# Interface variants of a minibinder against CsoR

The target was the copper-sensing transcriptional repressor CsoR.

Target sequence: MNQEKKNAVKYLKIAKGQIEGIIRMIEDERYCIDISNQIIASQSLLKKANSEIIKQHLTHCVKNSCCEGDLDTKLEEVMMIIEKLAK

Starting binder sequence: SGEEKKLEKLLQFLFYLAFLVLLQIAEEAERKGEFTRRSVKRIQEFYEEFIRQSPKAVGPEDRKKMEAVLEKARKRLQ

This is the structural model for those sequences.
Amino acid sequence: MNQEKKNAVKYLKIAKGQIEGIIRMIEDERYCIDISNQIIASQSLLKKANSEIIKQHLTHCVKNSCCEGDLDTKLEEVMMIIEKLAK
Amino acid sequence: SGEEKKLEKLLQFLFYLAFLVLLQIAEEAERKGEFTRRSVKRIQEFYEEFIRQSPKAVGPEDRKKMEAVLEKARKRLQ
């Protein structure tokens, strides 16, 4: 498993634990702003994991010219990747 | 915020990698004569939007390469 995938798994495991804790906070009727802040922290971890997966894909494409299909299909893939990065 | 700066650097690098892939696609399409008027226009519009959204991701040398490929394609299609 390459470094990007290892990083993504690390972030996802941390996020999993945070999400489990958030569920308990809701069940314990904790203050809503504290719950919201933890949700936002988990979103950030998911974004980091996604960025590592995209990094692996783009790095592979640069090295191997790996986009498949006709010109229009290749353009759509790159455009979609950039849109995901911008969000 | 060392972690925020690490994320910003990663995103900037990912935008740069995405541009390199786009340039490879354009270079291959021009070499193979695969551009149509529609596909040149599509890449030109996307390139302009990309530079607007990520002005620091791509330096002048790489911009010149893309612009040269698209100019060559437009001349071929005239």
């Amino acid at each position: 498993m390459n470094q990007e995938k290892k990083n993504a798994v690390k972030y996802l495991k941390i996020a999993k634990g945070q999400i489990e804790g958030i569920i308990r906070m809701i069940e314990d009727e904790r203050y809503c702003i504290d719950i919201s802040n933890q949700i936002i922290a988990s979103q950030s971890l998911l974004k980091k994991a996604n960025s590592e997966i995209i990094k692996q894909h783009l790095t592979h494409c640069v090295k191997n010219s790996c986009c498949e299909g006709d010109l229009d299909t290749k353009l759509e893939e790159v455009m979609m990747i950039i849109e995901k990065l911008a969000k | 915020s060392g972690e925020e700066k690490k994320l910003e650097k990663l995103l900037q690098f990912l935008f740069y990698l995405a541009f390199l892939v786009l340039l490879q696609i354009a270079e291959e399409a021009e070499r193979k004569g695969e551009f149509t008027r529609r596909s040149v226009k599509r890449i030109q519009e996307f390139y302009e939007e990309f530079i607007r959204q990520s002005p620091k991701a791509v330096g002048p040398e790489d911009r010149k390469k893309m612009e040269a490929v698209l100019e060559k394609a437009r001349k071929r299609l005239q």

All structures and outcomes were computed, so each difference in binding is a prediction rather than a measurement.

## 1. L14F/R42V

In the starting design, binder L14 lay against target S51, K55, L58 and L85, while binder R42 touched target L75 and formed salt bridges with D72 and E76. Predicted binding was far weaker with L14F/R42V. The variant could not be placed reliably on the target. Crowding by the phenylalanine ring was a plausible cause, although the two changes were not separated.

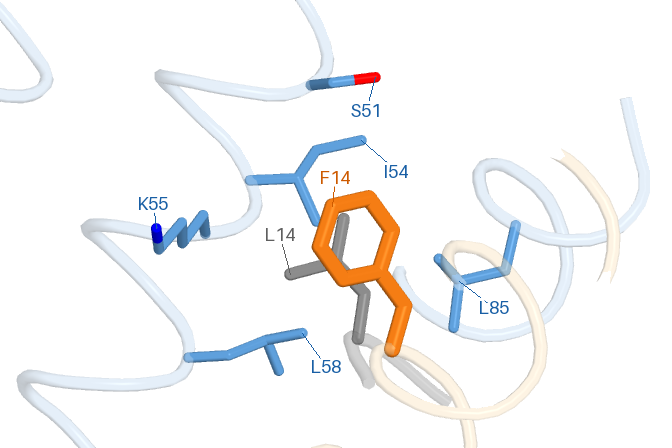
L14F beside target S51, K55, L58 and L85, with the old side chain gray, the new one orange and target residues blue. Throughout, dashed lines are the polar contacts of just the one model drawn; the discussion ignores those that don't recur across predictions.

## 2. R42H

R42H alone replaced the binder arginine that paired with target D72 and E76. Predicted binding was essentially unchanged, and the starting design was retained. Histidine gave up both salt bridges and touched target M79 instead, suggesting that those charge pairs contributed little.

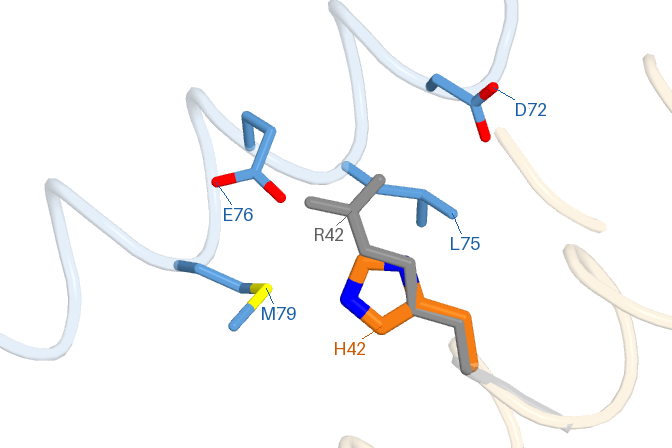
R42H with target D72, L75, E76 and M79.

## 3. E28A/I43A

Binder E28 formed a salt bridge with target K74, and binder I43 rested on target L75. Shortening both to alanine left predicted affinity about the same, and neither change was kept. The bridge disappeared, but A43 still reached L75. New contacts from binder R38 to target D72 and from binder F46 to target L75 may have compensated.

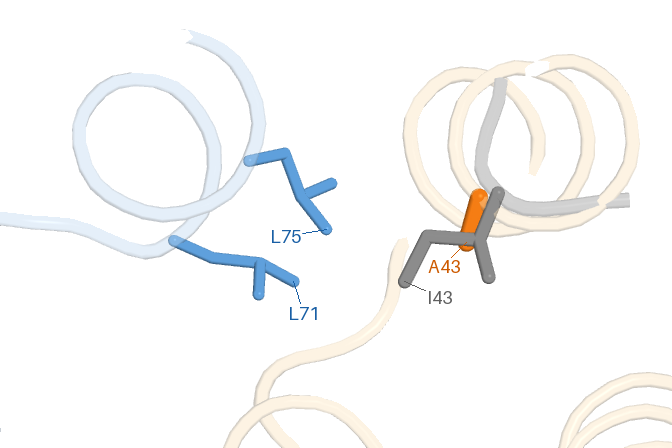
I43A with target L71 and L75.

## 4. A18E/I25L

Binder A18 sat against target L58 and I82, and binder I25 against target K74. A18E/I25L was predicted to diminish binding sharply. No dependable bound structure emerged. Burying a carboxylate among hydrophobic side chains is costly, which made A18E the likelier cause, though I25L could not be excluded.

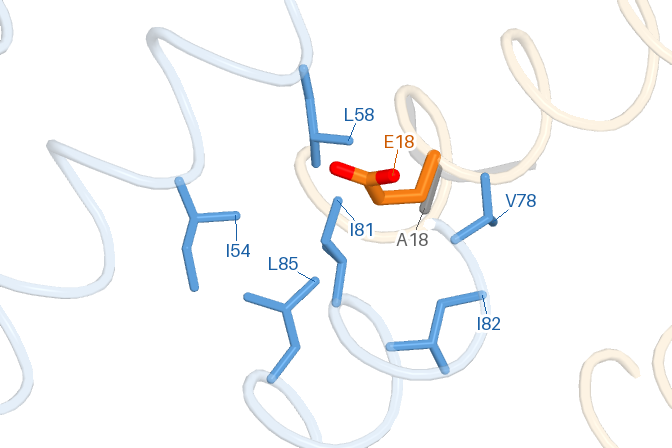
A18E, laid onto the earlier design's pose, near target L58, V78, I81 and I82.

## 5. A18Y/V21L

A18Y/V21L enlarged binder A18, next to target L58 and I82, and binder V21, next to target C61 and V78. The variant was inferior to the starting design by the score. Y18 met target V78 and I82, and L21 added target C67. However, binder F46 and F50 lost target I82, and binder F15 lost target A86, so the tyrosine may have displaced its neighbours.

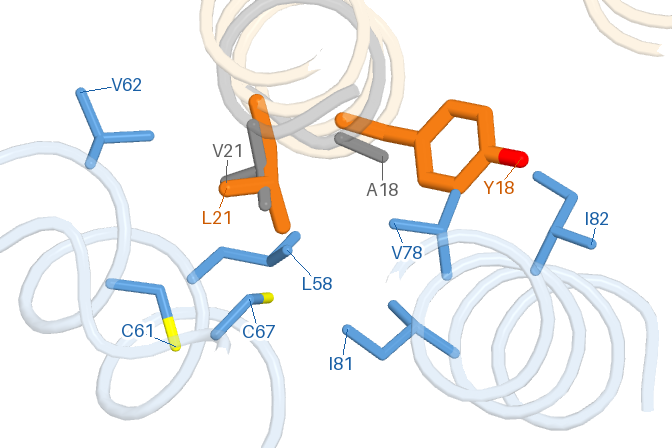
A18Y/V21L with target L58, C61, C67, V78 and I82.

## 6. K6E/F46I

Binder K6 had no stable contact with the target, whereas F46, on the binder's second helix, touched target M79 and I82. Predicted binding improved, and K6E/F46I became the best design so far. I46 settled on target L75 and M79, binder E49 gained M79, and binder F50 gained target V78. E6 made no lasting contact, so a better fit of the smaller, branched isoleucine seemed the likelier explanation, although neither change was tested alone.

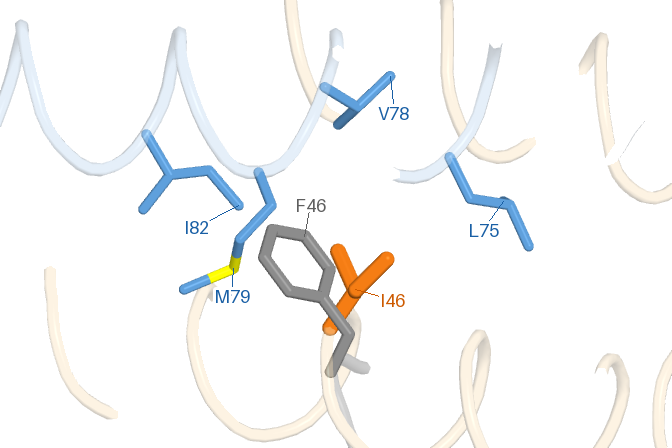
F46I with target L75, V78, M79 and I82.

## 7. Q53W

Binder Q53, which touched target A86, was replaced by tryptophan. Predicted affinity was similar to that of the best design so far, and Q53W was dropped. The larger ring still reached only A86, apparently finding no further surface to cover. A salt bridge also appeared between binder E6 and target K48, without evident benefit.

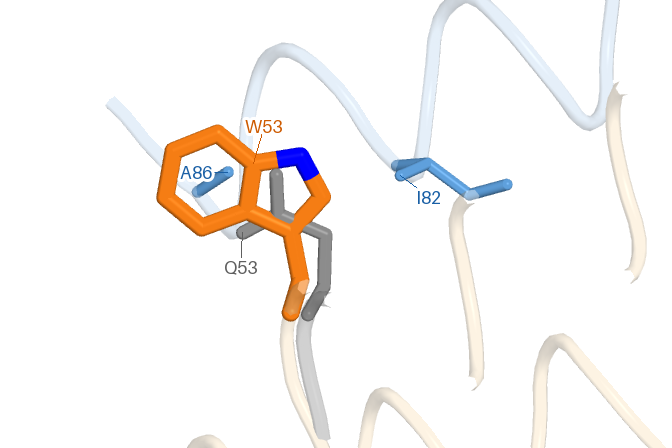
Q53W with target I82 and A86.

## 8. L10T/A18F

L10T/A18F altered two residues on the binder's first helix, which touched target S51 and L58, respectively. Predicted binding was greatly reduced. T10 had no consistent partner, while F18 contacted target L58, I81, I82 and L85. Binder F15, L22 and E49 lost target L85, V78 and M79, respectively. The ring may have wedged the helices apart, and the loss at position 10 may also have mattered.

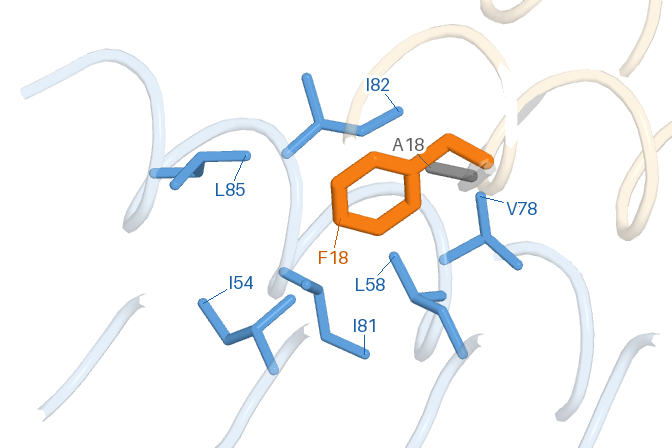
A18F with target L58, I81, I82 and L85.

## 9. L14F/E28R

Binder L14 lay among target S51, K55, L58 and L85, and binder E28 paired with target K74. With L14F/E28R, predicted affinity was much lower, and the modelled binding position was uncertain. Arginine could have repelled K74, but this second large loss involving L14F pointed to insufficient room for a ring at position 14.

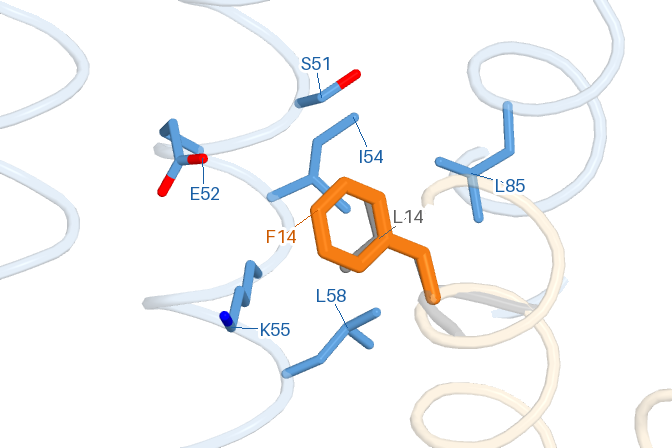
L14F with target S51, I54, K55, L58 and L85.

## 10. A18M

A18M alone lengthened the binder alanine facing target L58. Predicted binding was weaker. Methionine reached target L58, I81, I82 and L85, but binder F15 lost target I82 and binder L22 lost target V78. As with the aromatic replacements, added contacts came at the expense of neighbouring ones, implying that this position needed to stay small.

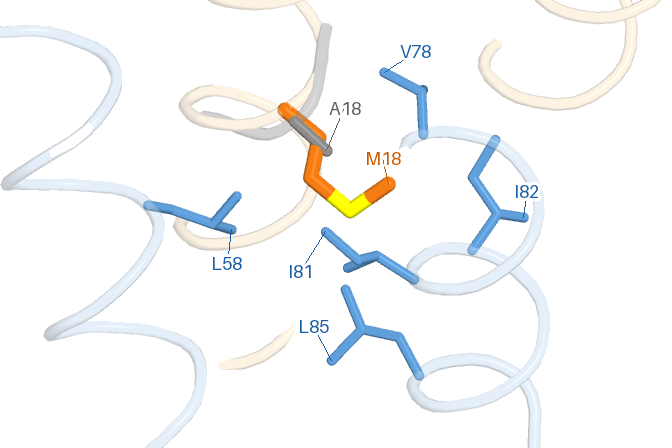
A18M with target L58, V78, I81, I82 and L85.

## 11. F50I

Binder F50 rested against target V78 and I82. F50I was predicted to boost binding and joined K6E/F46I in the best design so far. Isoleucine retained only I82, while binder I25 gained target L75 and binder E6 paired with target K48. Binder F15, A18 and L22 lost hydrophobic contacts. The smaller side chain may have let the helices settle differently, but the contacts did not clearly explain the gain.

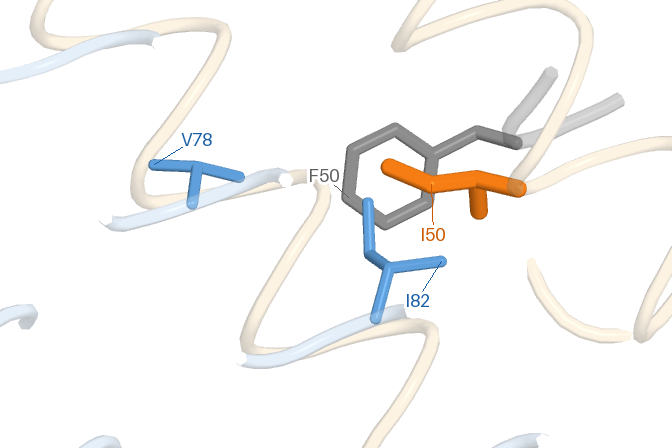
F50I with target V78 and I82.

## 12. E4G/R38S

Binder E4 had no regular partner on the target, and binder R38 only grazed target D72. E4G/R38S made no appreciable difference to predicted binding and was set aside. Neither new residue engaged the target, consistent with both positions being peripheral.

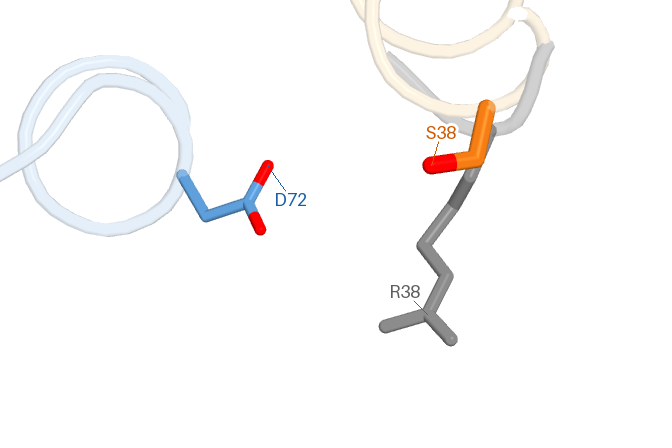
R38S with target D72.

## 13. F13E/L14A

Binder F13 made marginal contact with target K55, while binder L14 touched target S51, K55, L58 and L85. Predicted binding was stronger with F13E/L14A, and both changes were carried forward. E13 lay along K55 and formed a salt bridge with it, and A14 kept K55 and L85. Binder L10 shifted from target S51 to K48, and binder E6 gained a hydrogen bond to target Y11. The new charge pair, reduced crowding at position 14, or both could have produced the gain.

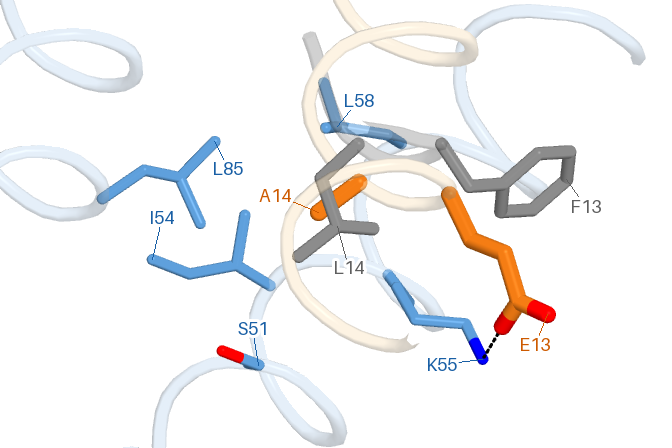
F13E/L14A with target S51, K55, L58 and L85.

## 14. R31E

R31E reversed the charge of a binder residue that made no persistent target contact. Predicted affinity stayed level with the best design so far, and the change was not kept. Glutamate likewise found no partner, probably because the position was too far from the target.

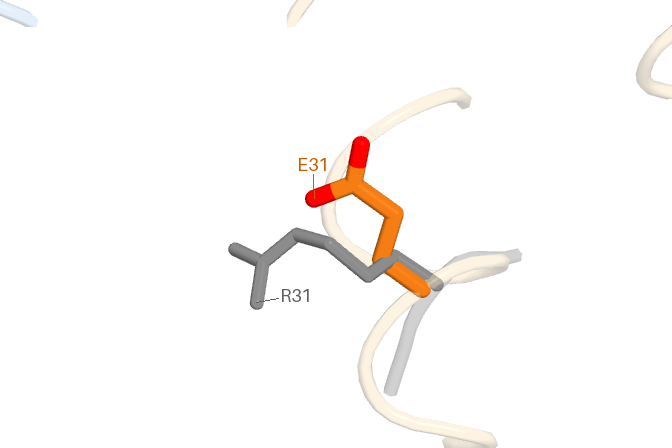
R31E, with no target residue close enough to be drawn.

## 15. E6R/R42Y

Binder E6 made a hydrogen bond to target Y11 and a salt bridge to K48, while binder R42 touched target L75 and paired with E76. E6R/R42Y was comparable by the score and was not adopted. R6 only brushed K48, and Y42 lay against L75 and E76. These polar links appeared dispensable, although tyrosine packing might have offset their loss.

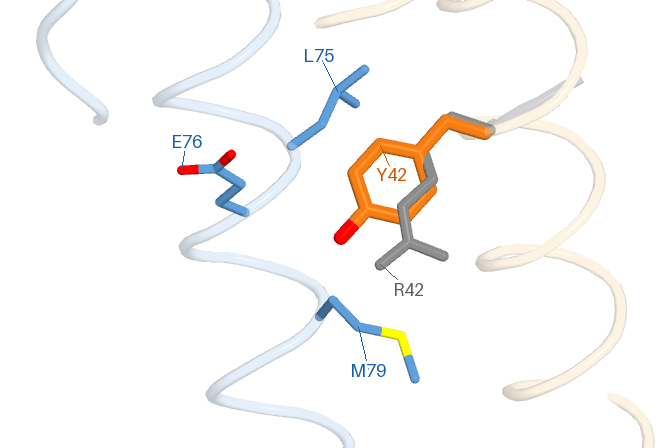
R42Y with target L75, E76 and M79.

## 16. V21L/Q24M

Binder V21 loosely contacted target L58, C61, V62, C67 and V78, and binder Q24 hydrogen-bonded to the backbone of V62. V21L/Q24M left predicted binding about the same and was not retained. L21 sat more firmly against C61, C67 and V78, while M24 touched target V62 and S65. Extra nonpolar contact may have balanced the lost hydrogen bond.

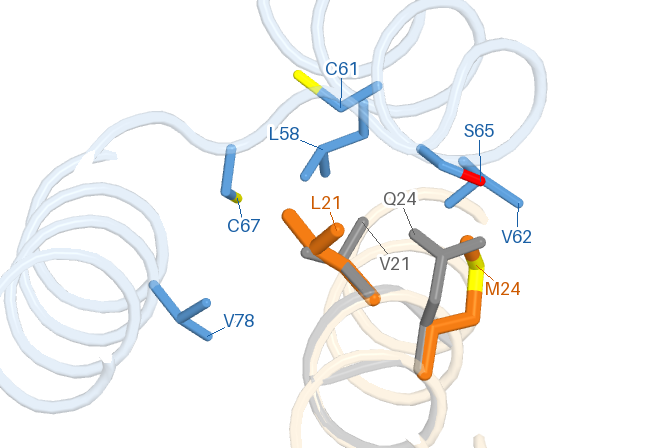
V21L/Q24M with target C61, V62, S65, C67 and V78.

## 17. E3D/A14V

Binder E3 lightly touched target S44 and K48, and binder A14 met target K55 and L85. Predicted affinity hardly moved with E3D/A14V, so the best design so far stood. D3 formed a hydrogen bond to S44 and a salt bridge to K48. V14 added target S51 and I54, while binder E13 lost its packing against K55. Position 14 therefore seemed to have room for a modest aliphatic side chain.

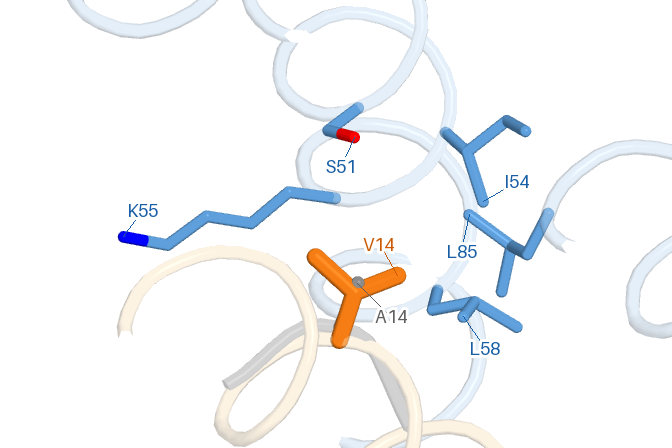
A14V with target S51, I54, K55 and L85.

## 18. F15Y

F15Y added a hydroxyl to the binder ring that contacted target I82 and L85. Predicted binding was effectively unchanged, and phenylalanine was kept. Tyrosine held L85 and hydrogen-bonded to the backbone of target A86, but no longer rested on I82, and binder Q53 lost A86. These effects plausibly cancelled.

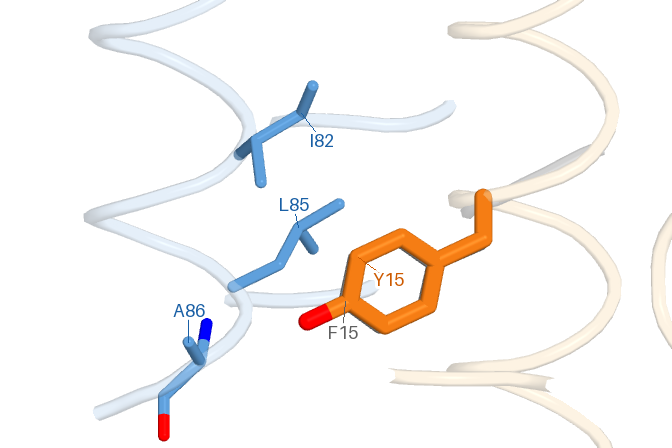
F15Y with target I82, L85 and A86.

## 19. E28D/Q53Y

Binder E28 paired with target K74, and binder Q53 touched target A86. E28D/Q53Y was neither clearly superior nor inferior by the score and was not carried forward. The shorter aspartate scarcely reached K74, while Y53 covered target I82 and A86. Together with the earlier variants, this suggested that neither the salt bridge nor extra bulk at position 53 mattered much.

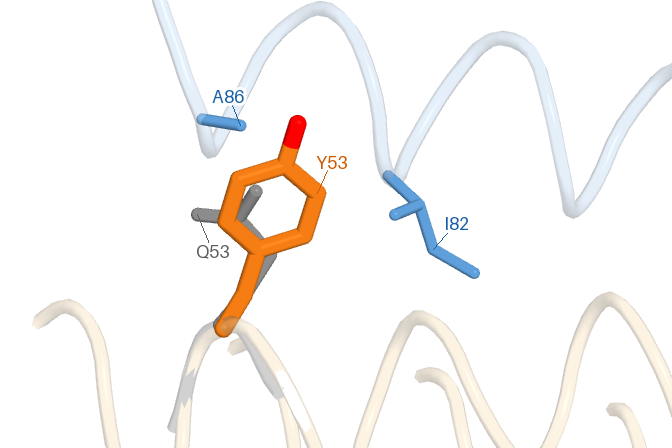
Q53Y with target I82 and A86.

## The best design and what the predictions favored

The best design was variant 13, which carried K6E/F13E/L14A/F46I/F50I. Its predicted binding was far stronger than that of the starting design, and its interface was modelled with confidence.

Final binder sequence: SGEEKELEKLLQEAFYLAFLVLLQIAEEAERKGEFTRRSVKRIQEIYEEIIRQSPKAVGPEDRKKMEAVLEKARKRLQ

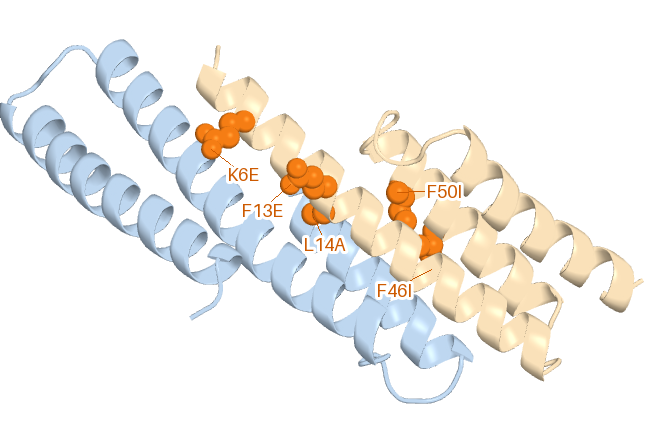
The final complex, with the target pale blue, the binder pale orange and side chains that differ from the start as orange spheres.

The predictions favored compact nonpolar side chains against the target's hydrophobic helical surface. On the binder's second helix, isoleucine was preferred to phenylalanine at position 50, facing target I82, and probably at position 46, facing target L75 and M79. On the first helix, alanine suited position 18, and alanine or valine suited position 14. Around these small residues, binder F15 covered target I82 and L85, binder L17 met target K55 and L58, and binder I25 met target K74 and L75.

Glutamate at binder position 13, opposite target K55, was favored in combination with L14A. Salt bridges from binder positions 6, 28 and 42 could be lost with little predicted cost, and positions 4, 31, 38 and 53 tolerated the replacements tried. The predictions argued against a large or charged residue at binder position 18 and, on the evidence of paired changes, against phenylalanine at position 14. At the centre of this interface, they favored side chains that fitted the available space over those that simply touched more of the target.